# Substitutions in a nanobody against a Paenibacillus ABM domain protein

The nanobody covered a patch where helical surface meets a loop and the strand that follows it, offering nonpolar side chains, a few charges and backbone hydrogen bonds. The target was an ABM domain-containing protein from an unclassified Paenibacillus. All structures and binding outcomes here were computed, with no experiment behind them.

Target sequence: MMEQMTDMKSQENEVLELVMFRLKADTDPKQFIAAAGILEQLLANQIPGFVRRSLLCTEDGTSWTDLISWKDMQSAVSALKQLPATVEFKNFASMIDPQDMVMRHLIPAQKWGTES

Starting nanobody: QVQLVESGGGSVQAGGSLRLSCAASGSLSDFSAVGWFRQAPGKEREGVAALLNFLGSTYYADSVKGRFTVSLDNAKNTVYLQMNSLKPEDTALYYCAAQELEGRLGLYEEDFDYWGQGTQVTVSA

The two are predicted to dock like this:
Amino acid sequence: MMEQMTDMKSQENEVLELVMFRLKADTDPKQFIAAAGILEQLLANQIPGFVRRSLLCTEDGTSWTDLISWKDMQSAVSALKQLPATVEFKNFASMIDPQDMVMRHLIPAQKWGTES
Amino acid sequence: QVQLVESGGGSVQAGGSLRLSCAASGSLSDFSAVGWFRQAPGKEREGVAALLNFLGSTYYADSVKGRFTVSLDNAKNTVYLQMNSLKPEDTALYYCAAQELEGRLGLYEEDFDYWGQGTQVTVSA
């Protein structure tokens, strides 16, 4: 309990980056998830301020969301400049349909519920 | 927060070329998209071309594909529109615009946050 509350406090400047998109036609979702996992290793080991990531999709698999927690806004902005030059990001991004792609940067206004 | 100033407009005969420039007061690499819109007399403003910094992708209106090229010089904080094979229907006031890190990415006018004053392009038959 106390450790979970400490983690919540340590993330007061947390920024959530939400990117919503579709995959290019005929993209194998398993290959996309594999490329996302390779990018995850880069994020976790080499990208300053990365906290956690959830790759989500609708039940029918047609709409996707990459939800990334950053330590602060500067970390999120810095990553946007750094990632496009990396092979891991290029491979991942090459499977995304850029049309109607949506990006938002959100701050937690309030949180409810039980940590798990 | 950025100020955008277009230049390079003018008059040209059909088949000719022009290069538009848009100088920014700050770093354009901090924006998710930079691009060009145009408004012909009596018509609604329409998207022409945009460069999506985040993905390195470009968007072009169907009417300009293969003729126009958008590019960004980060060192000069300047976005360009190279316009080749110009047609009379390309006559319009051309606006430079930049989109912050929010919204739909692409040629969506309502999602662009900063706008220049425009530069006139006139293409004679």

Numbering is sequential along each chain, with no antibody scheme applied. Residues belong to the nanobody unless labelled as the target's. Each design was built on and compared with the parent sequence, meaning the best one so far.

## L55F

L55, in CDR2, rested against target P98 and M101. The substitution was predicted to help binding greatly, and it was carried forward. Phenylalanine reached target V19, F89, M101 and M103, so the larger ring probably filled more of this nonpolar patch.

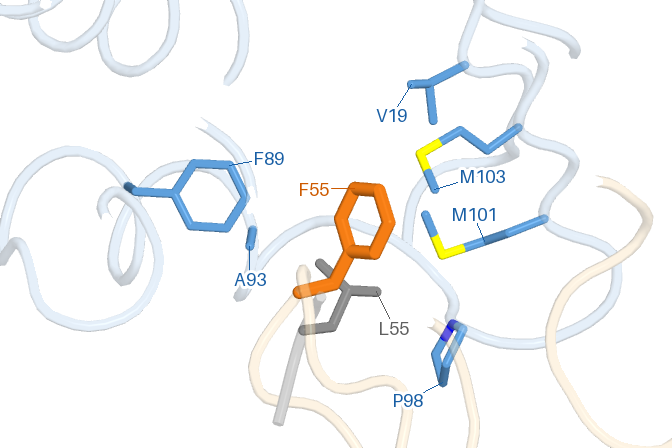
L55F near target V19, F89, M101 and M103, with the old side chain gray, the new one orange and target residues blue. These views use one predicted model apiece and draw its polar contacts as dashes; the text counts only contacts that most of the models share.

## L105V

L105, in CDR3, paired its backbone with target M101 and touched target M101 and M103. Set against the parent sequence, the variant was a weaker predicted binder. Valine kept its contacts with target M101 but lost target M103, probably through shorter reach. F55 also lost target V19 and M103.

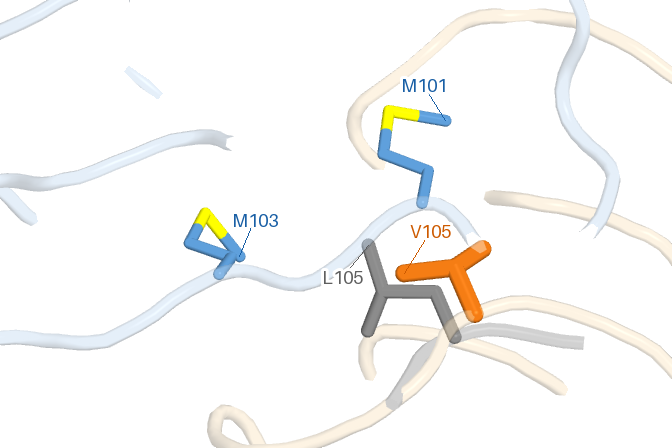
L105V beside target M101 and M103.

## F55I+G103F

F55 lay in the nonpolar patch, and G103 in CDR3 formed a backbone hydrogen bond with target M103. The modelled hold on the target was far weaker. No reliable pose emerged, and the two effects could not be separated.

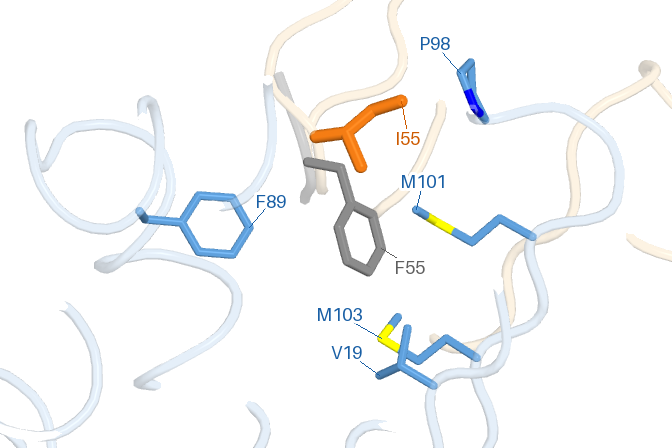
F55I near target V19, F89, M101 and M103.

## G103E

Here only the glycine paired with target M103 changed. This was predicted to hurt binding badly. The complex could not be placed with confidence, suggesting that the close backbone approach left little room for a side chain.

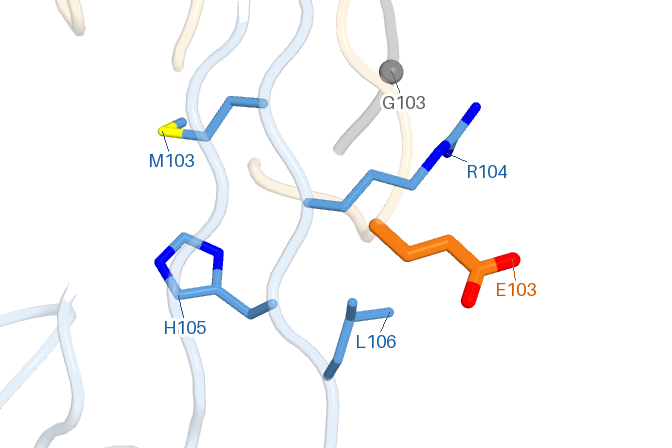
G103E laid onto the parent's pose, near target M103, R104 and H105.

## N53V+F54M

In CDR2, N53 grazed target P84 and F54 leaned on target L80. The variant came out as a far weaker predicted binder than its parent. V53 made no lasting contact, while M54 touched target L80, F89 and M103, and S57 and Y59 reached target P98. These added contacts did not explain the decline.

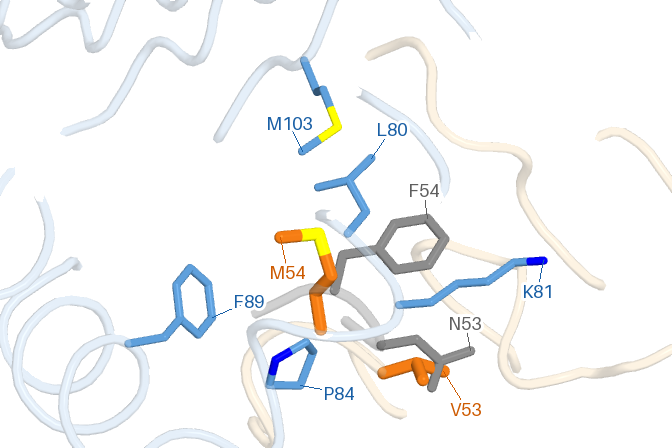
N53V+F54M near target L80, P84, F89 and M103.

## F54S+Y108F

F54 contacted target L80, and Y108 in CDR3 touched and hydrogen-bonded to target D100. The computed hold was much weaker. S54 only brushed the target, and F108, lacking the hydroxyl, lost that bond. Either loss could have mattered, despite gains at F55 and L101.

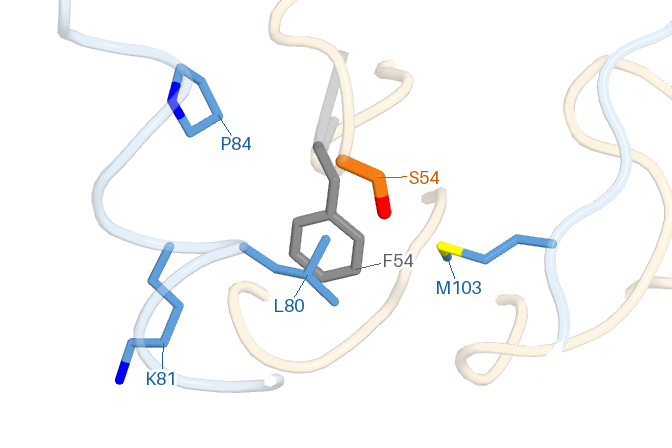
F54S near target L80, P84 and M103.

## F54Y

This added a hydroxyl to the ring beside target L80. It was predicted to hurt binding. Tyrosine kept target L80 and gained target M103, so perhaps the polar group was poorly suited to these greasy neighbours.

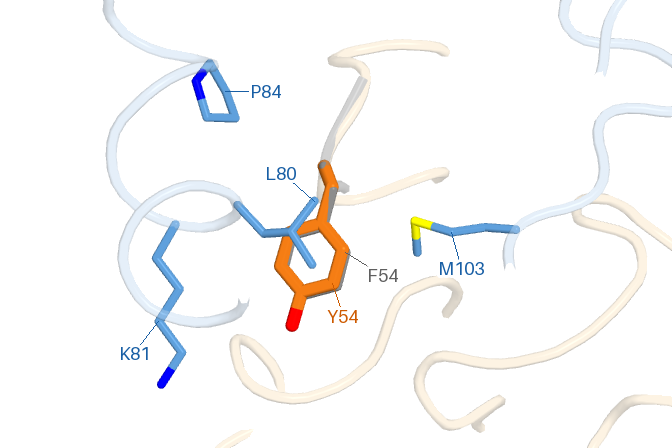
F54Y near target L80 and M103.

## F54Y+F55L+R104S

F54 and F55 covered the nonpolar patch, while R104 in CDR3 lay against target V102. The design was a far weaker modelled binder than the parent sequence. Y54 spread across more of the patch, but L55 retreated to target P98 and M101, S104 kept only glancing contact, and Y108 lost its bond to target D100. Several losses probably combined.

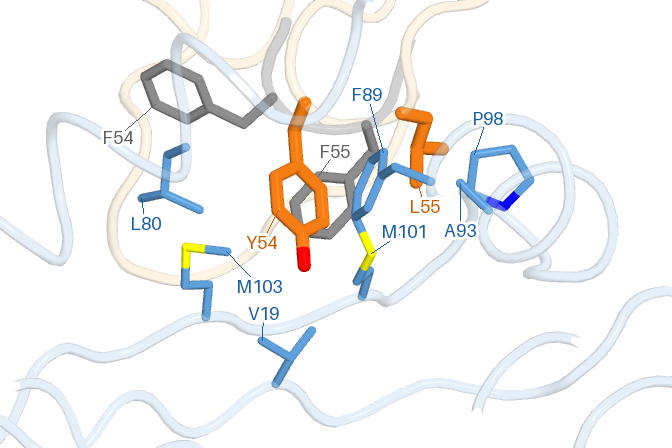
F54Y+F55L near target L80, F89, P98, M101 and M103.

## G103D

Aspartate replaced the glycine bonded to target M103. The predicted hold was far weaker. The pose shifted, with D103 pairing with target H105 instead, and D30 lost its salt bridge to target K81. Even a short side chain apparently disturbed the strand pairing.

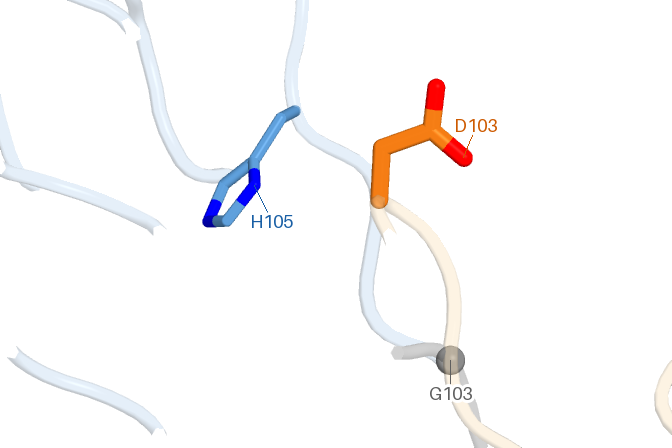
D103 beside target H105, with the old binder laid onto the new pose.

## N53L+F54L+Y108R

N53 skimmed target P84, F54 touched target L80, and Y108 bonded to target D100. Together the substitutions were predicted to help binding, and this became the parent sequence.

L53 remained marginal, L54 moved to target M103, and R108 lay against target Q99 while forming a salt bridge with target D100. F55 traded target V19, F89 and M103 for target A93, I96 and P98. The charge pairing plausibly helped, but no substitution was isolated.

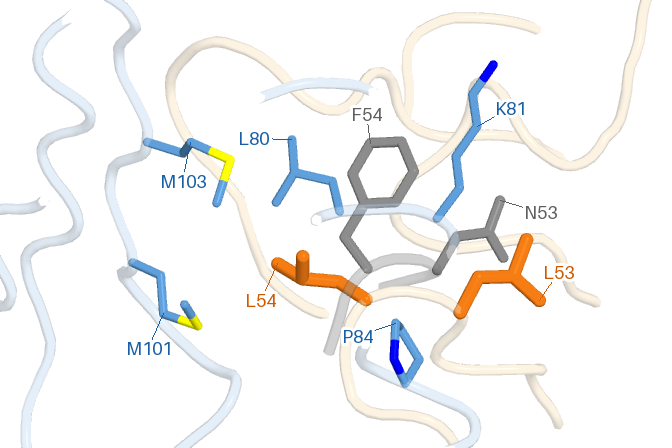
N53L+F54L near target L80, P84 and M103.

## L54F+F55L+L105G

L54 touched target M103, F55 spanned target A93, I96, P98 and M101, and L105 paired with the backbone of target D100 and M101. Against its parent, this was a weaker predicted binder. F54 returned to target L80 and L55 lost target M101. G105 bonded to target M103 and R104 instead, so losing leucine may have loosened CDR3's alignment.

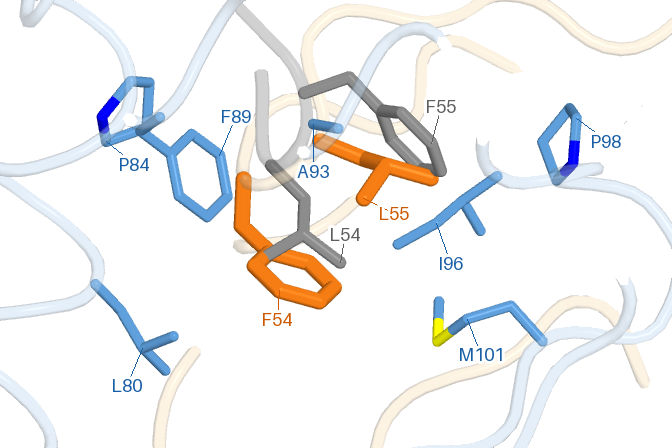
L54F+F55L near target L80, A93, P98 and M101.

## L53V+L107H

L53 hardly reached target P84, while L107 in CDR3 rested on target P98 and bonded through its backbone to target Q99. The modelled hold was far weaker. V53 stayed marginal. Histidine added a bond to target Q99 but gave up the proline contact, and D111 came close to the like-charged target D100. Lost packing and repulsion were both possible causes.

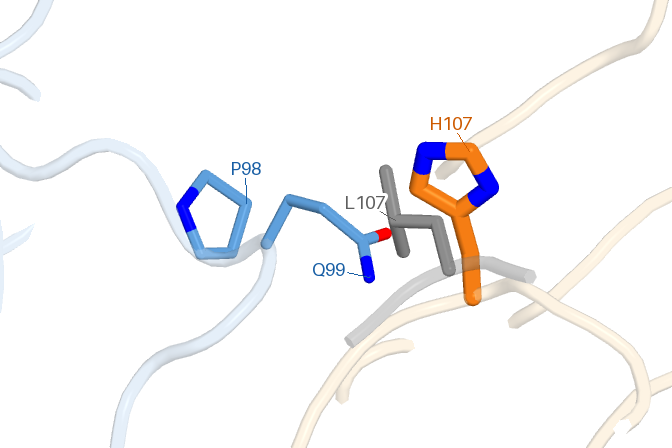
L107H beside target P98 and Q99.

## G106L

G106, in CDR3, lay lightly against target P98, Q99 and D100. The substitution was predicted to hurt binding severely. No dependable pose was found, perhaps because leucine crowded the target loop or could not adopt glycine's backbone shape.

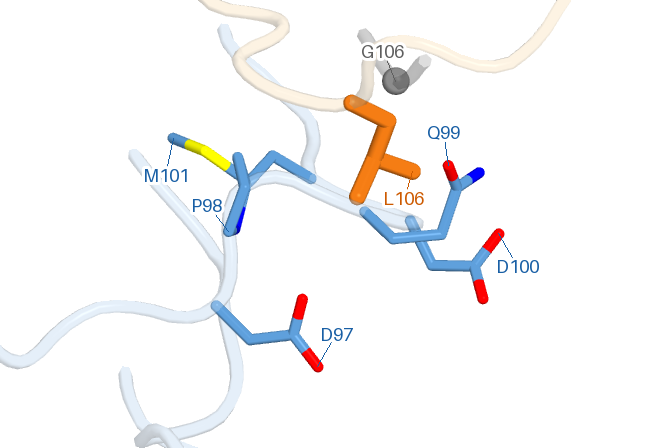
G106L laid onto the parent's pose, near target P98, Q99 and D100.

## V34I+F55L

V34, in CDR1, had no consistent target contact, and F55 touched target A93, I96, P98 and M101. The variant was a stronger predicted binder and became the parent sequence. I34 also stayed off the target, and L55 kept all those contacts except target I96. The contacts did not explain the gain. Leucine may have sufficed in the altered CDR2, or I34 may have acted indirectly.

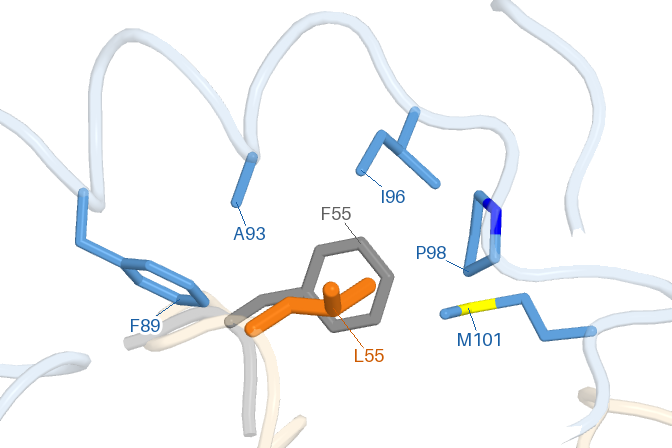
F55L near target A93, I96, P98 and M101.

## L55V+L101K+R104Y

L55 touched target A93, P98 and M101. In CDR3, L101 brushed target L80 and M103, and R104 brushed target M101. The computed hold was much weaker. K101 bonded to target L80's backbone and Y104 met target V102, but the pose shifted. V55 and L107 both lost target P98, and L105 lost its bond to target D100, suggesting a poorer fit around the target loop.

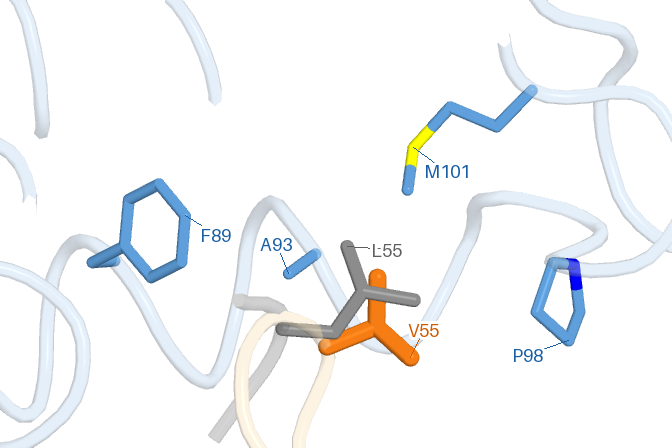
L55V near target A93, P98 and M101.

## L52I+G56M+L105M

In CDR2, L52 contacted target P98 and G56 bonded through its backbone to target K90. L105 paired with target D100 and M101. The combination was predicted to hurt binding greatly. M105 kept its bonds and added target M103, whereas I52 lost contact and M56 swapped its bond for packing against target P84. That pointed tentatively to the CDR2 changes.

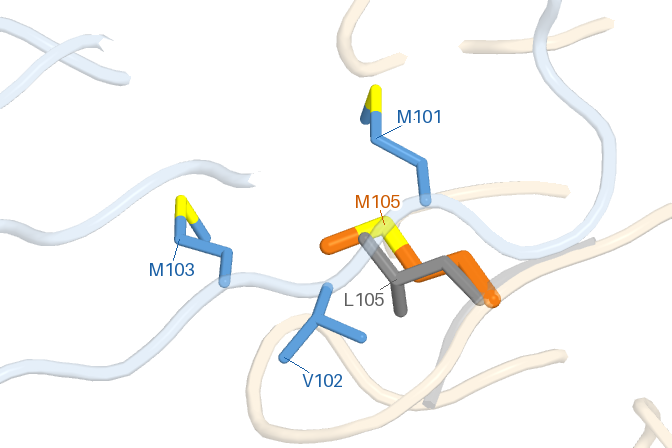
L105M near target M101, V102 and M103.

## G103R

Arginine replaced the glycine paired with target M103. Compared with the parent sequence, this was a far weaker predicted binder. No trustworthy pose emerged. Since both charges fared poorly here, crowding or backbone geometry seemed the likelier cause.

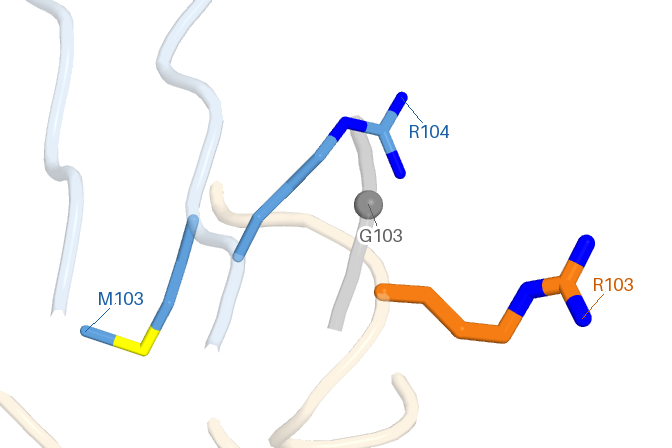
G103R laid onto the parent's pose, near target M103 and R104.

## The best design and what this target wants

The best design was the one made by V34I+F55L. It differed from the start by V34I+N53L+F54L+Y108R, with position 55 back at leucine. Its predicted binding was far better, and its interface was modelled with confidence.

Final sequence: QVQLVESGGGSVQAGGSLRLSCAASGSLSDFSAIGWFRQAPGKEREGVAALLLLLGSTYYADSVKGRFTVSLDNAKNTVYLQMNSLKPEDTALYYCAAQELEGRLGLREEDFDYWGQGTQVTVSA

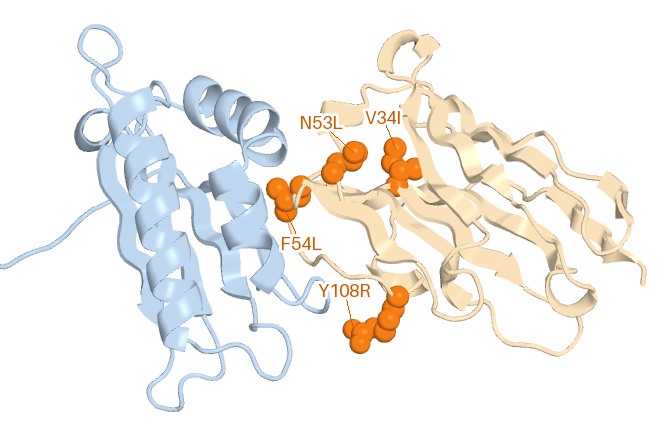
The whole final complex, with the target pale blue, the binder pale orange and side chains that differ from the start as orange spheres.

The predictions favored CDR3 running backbone to backbone with the target's loop and strand: L105 with target D100 and M101, and G103 with target M103. E102 bonded to target H105 alongside, and L107 rested on target P98. Around the loop's polar side chains, the best design placed R108 opposite target D100 and D111 opposite target Q99.

In CDR2, the models favored nonpolar side chains: L52 on target P98, L54 on target M103, and leucine or phenylalanine at 55, depending on its neighbours. G56 bonded to target K90, and S29 in CDR1 to target K81.

The predictions argued most clearly against replacing G103 or enlarging G106, and also against valine at 105 and tyrosine at 54. Extra contacts alone did not reliably improve predicted binding.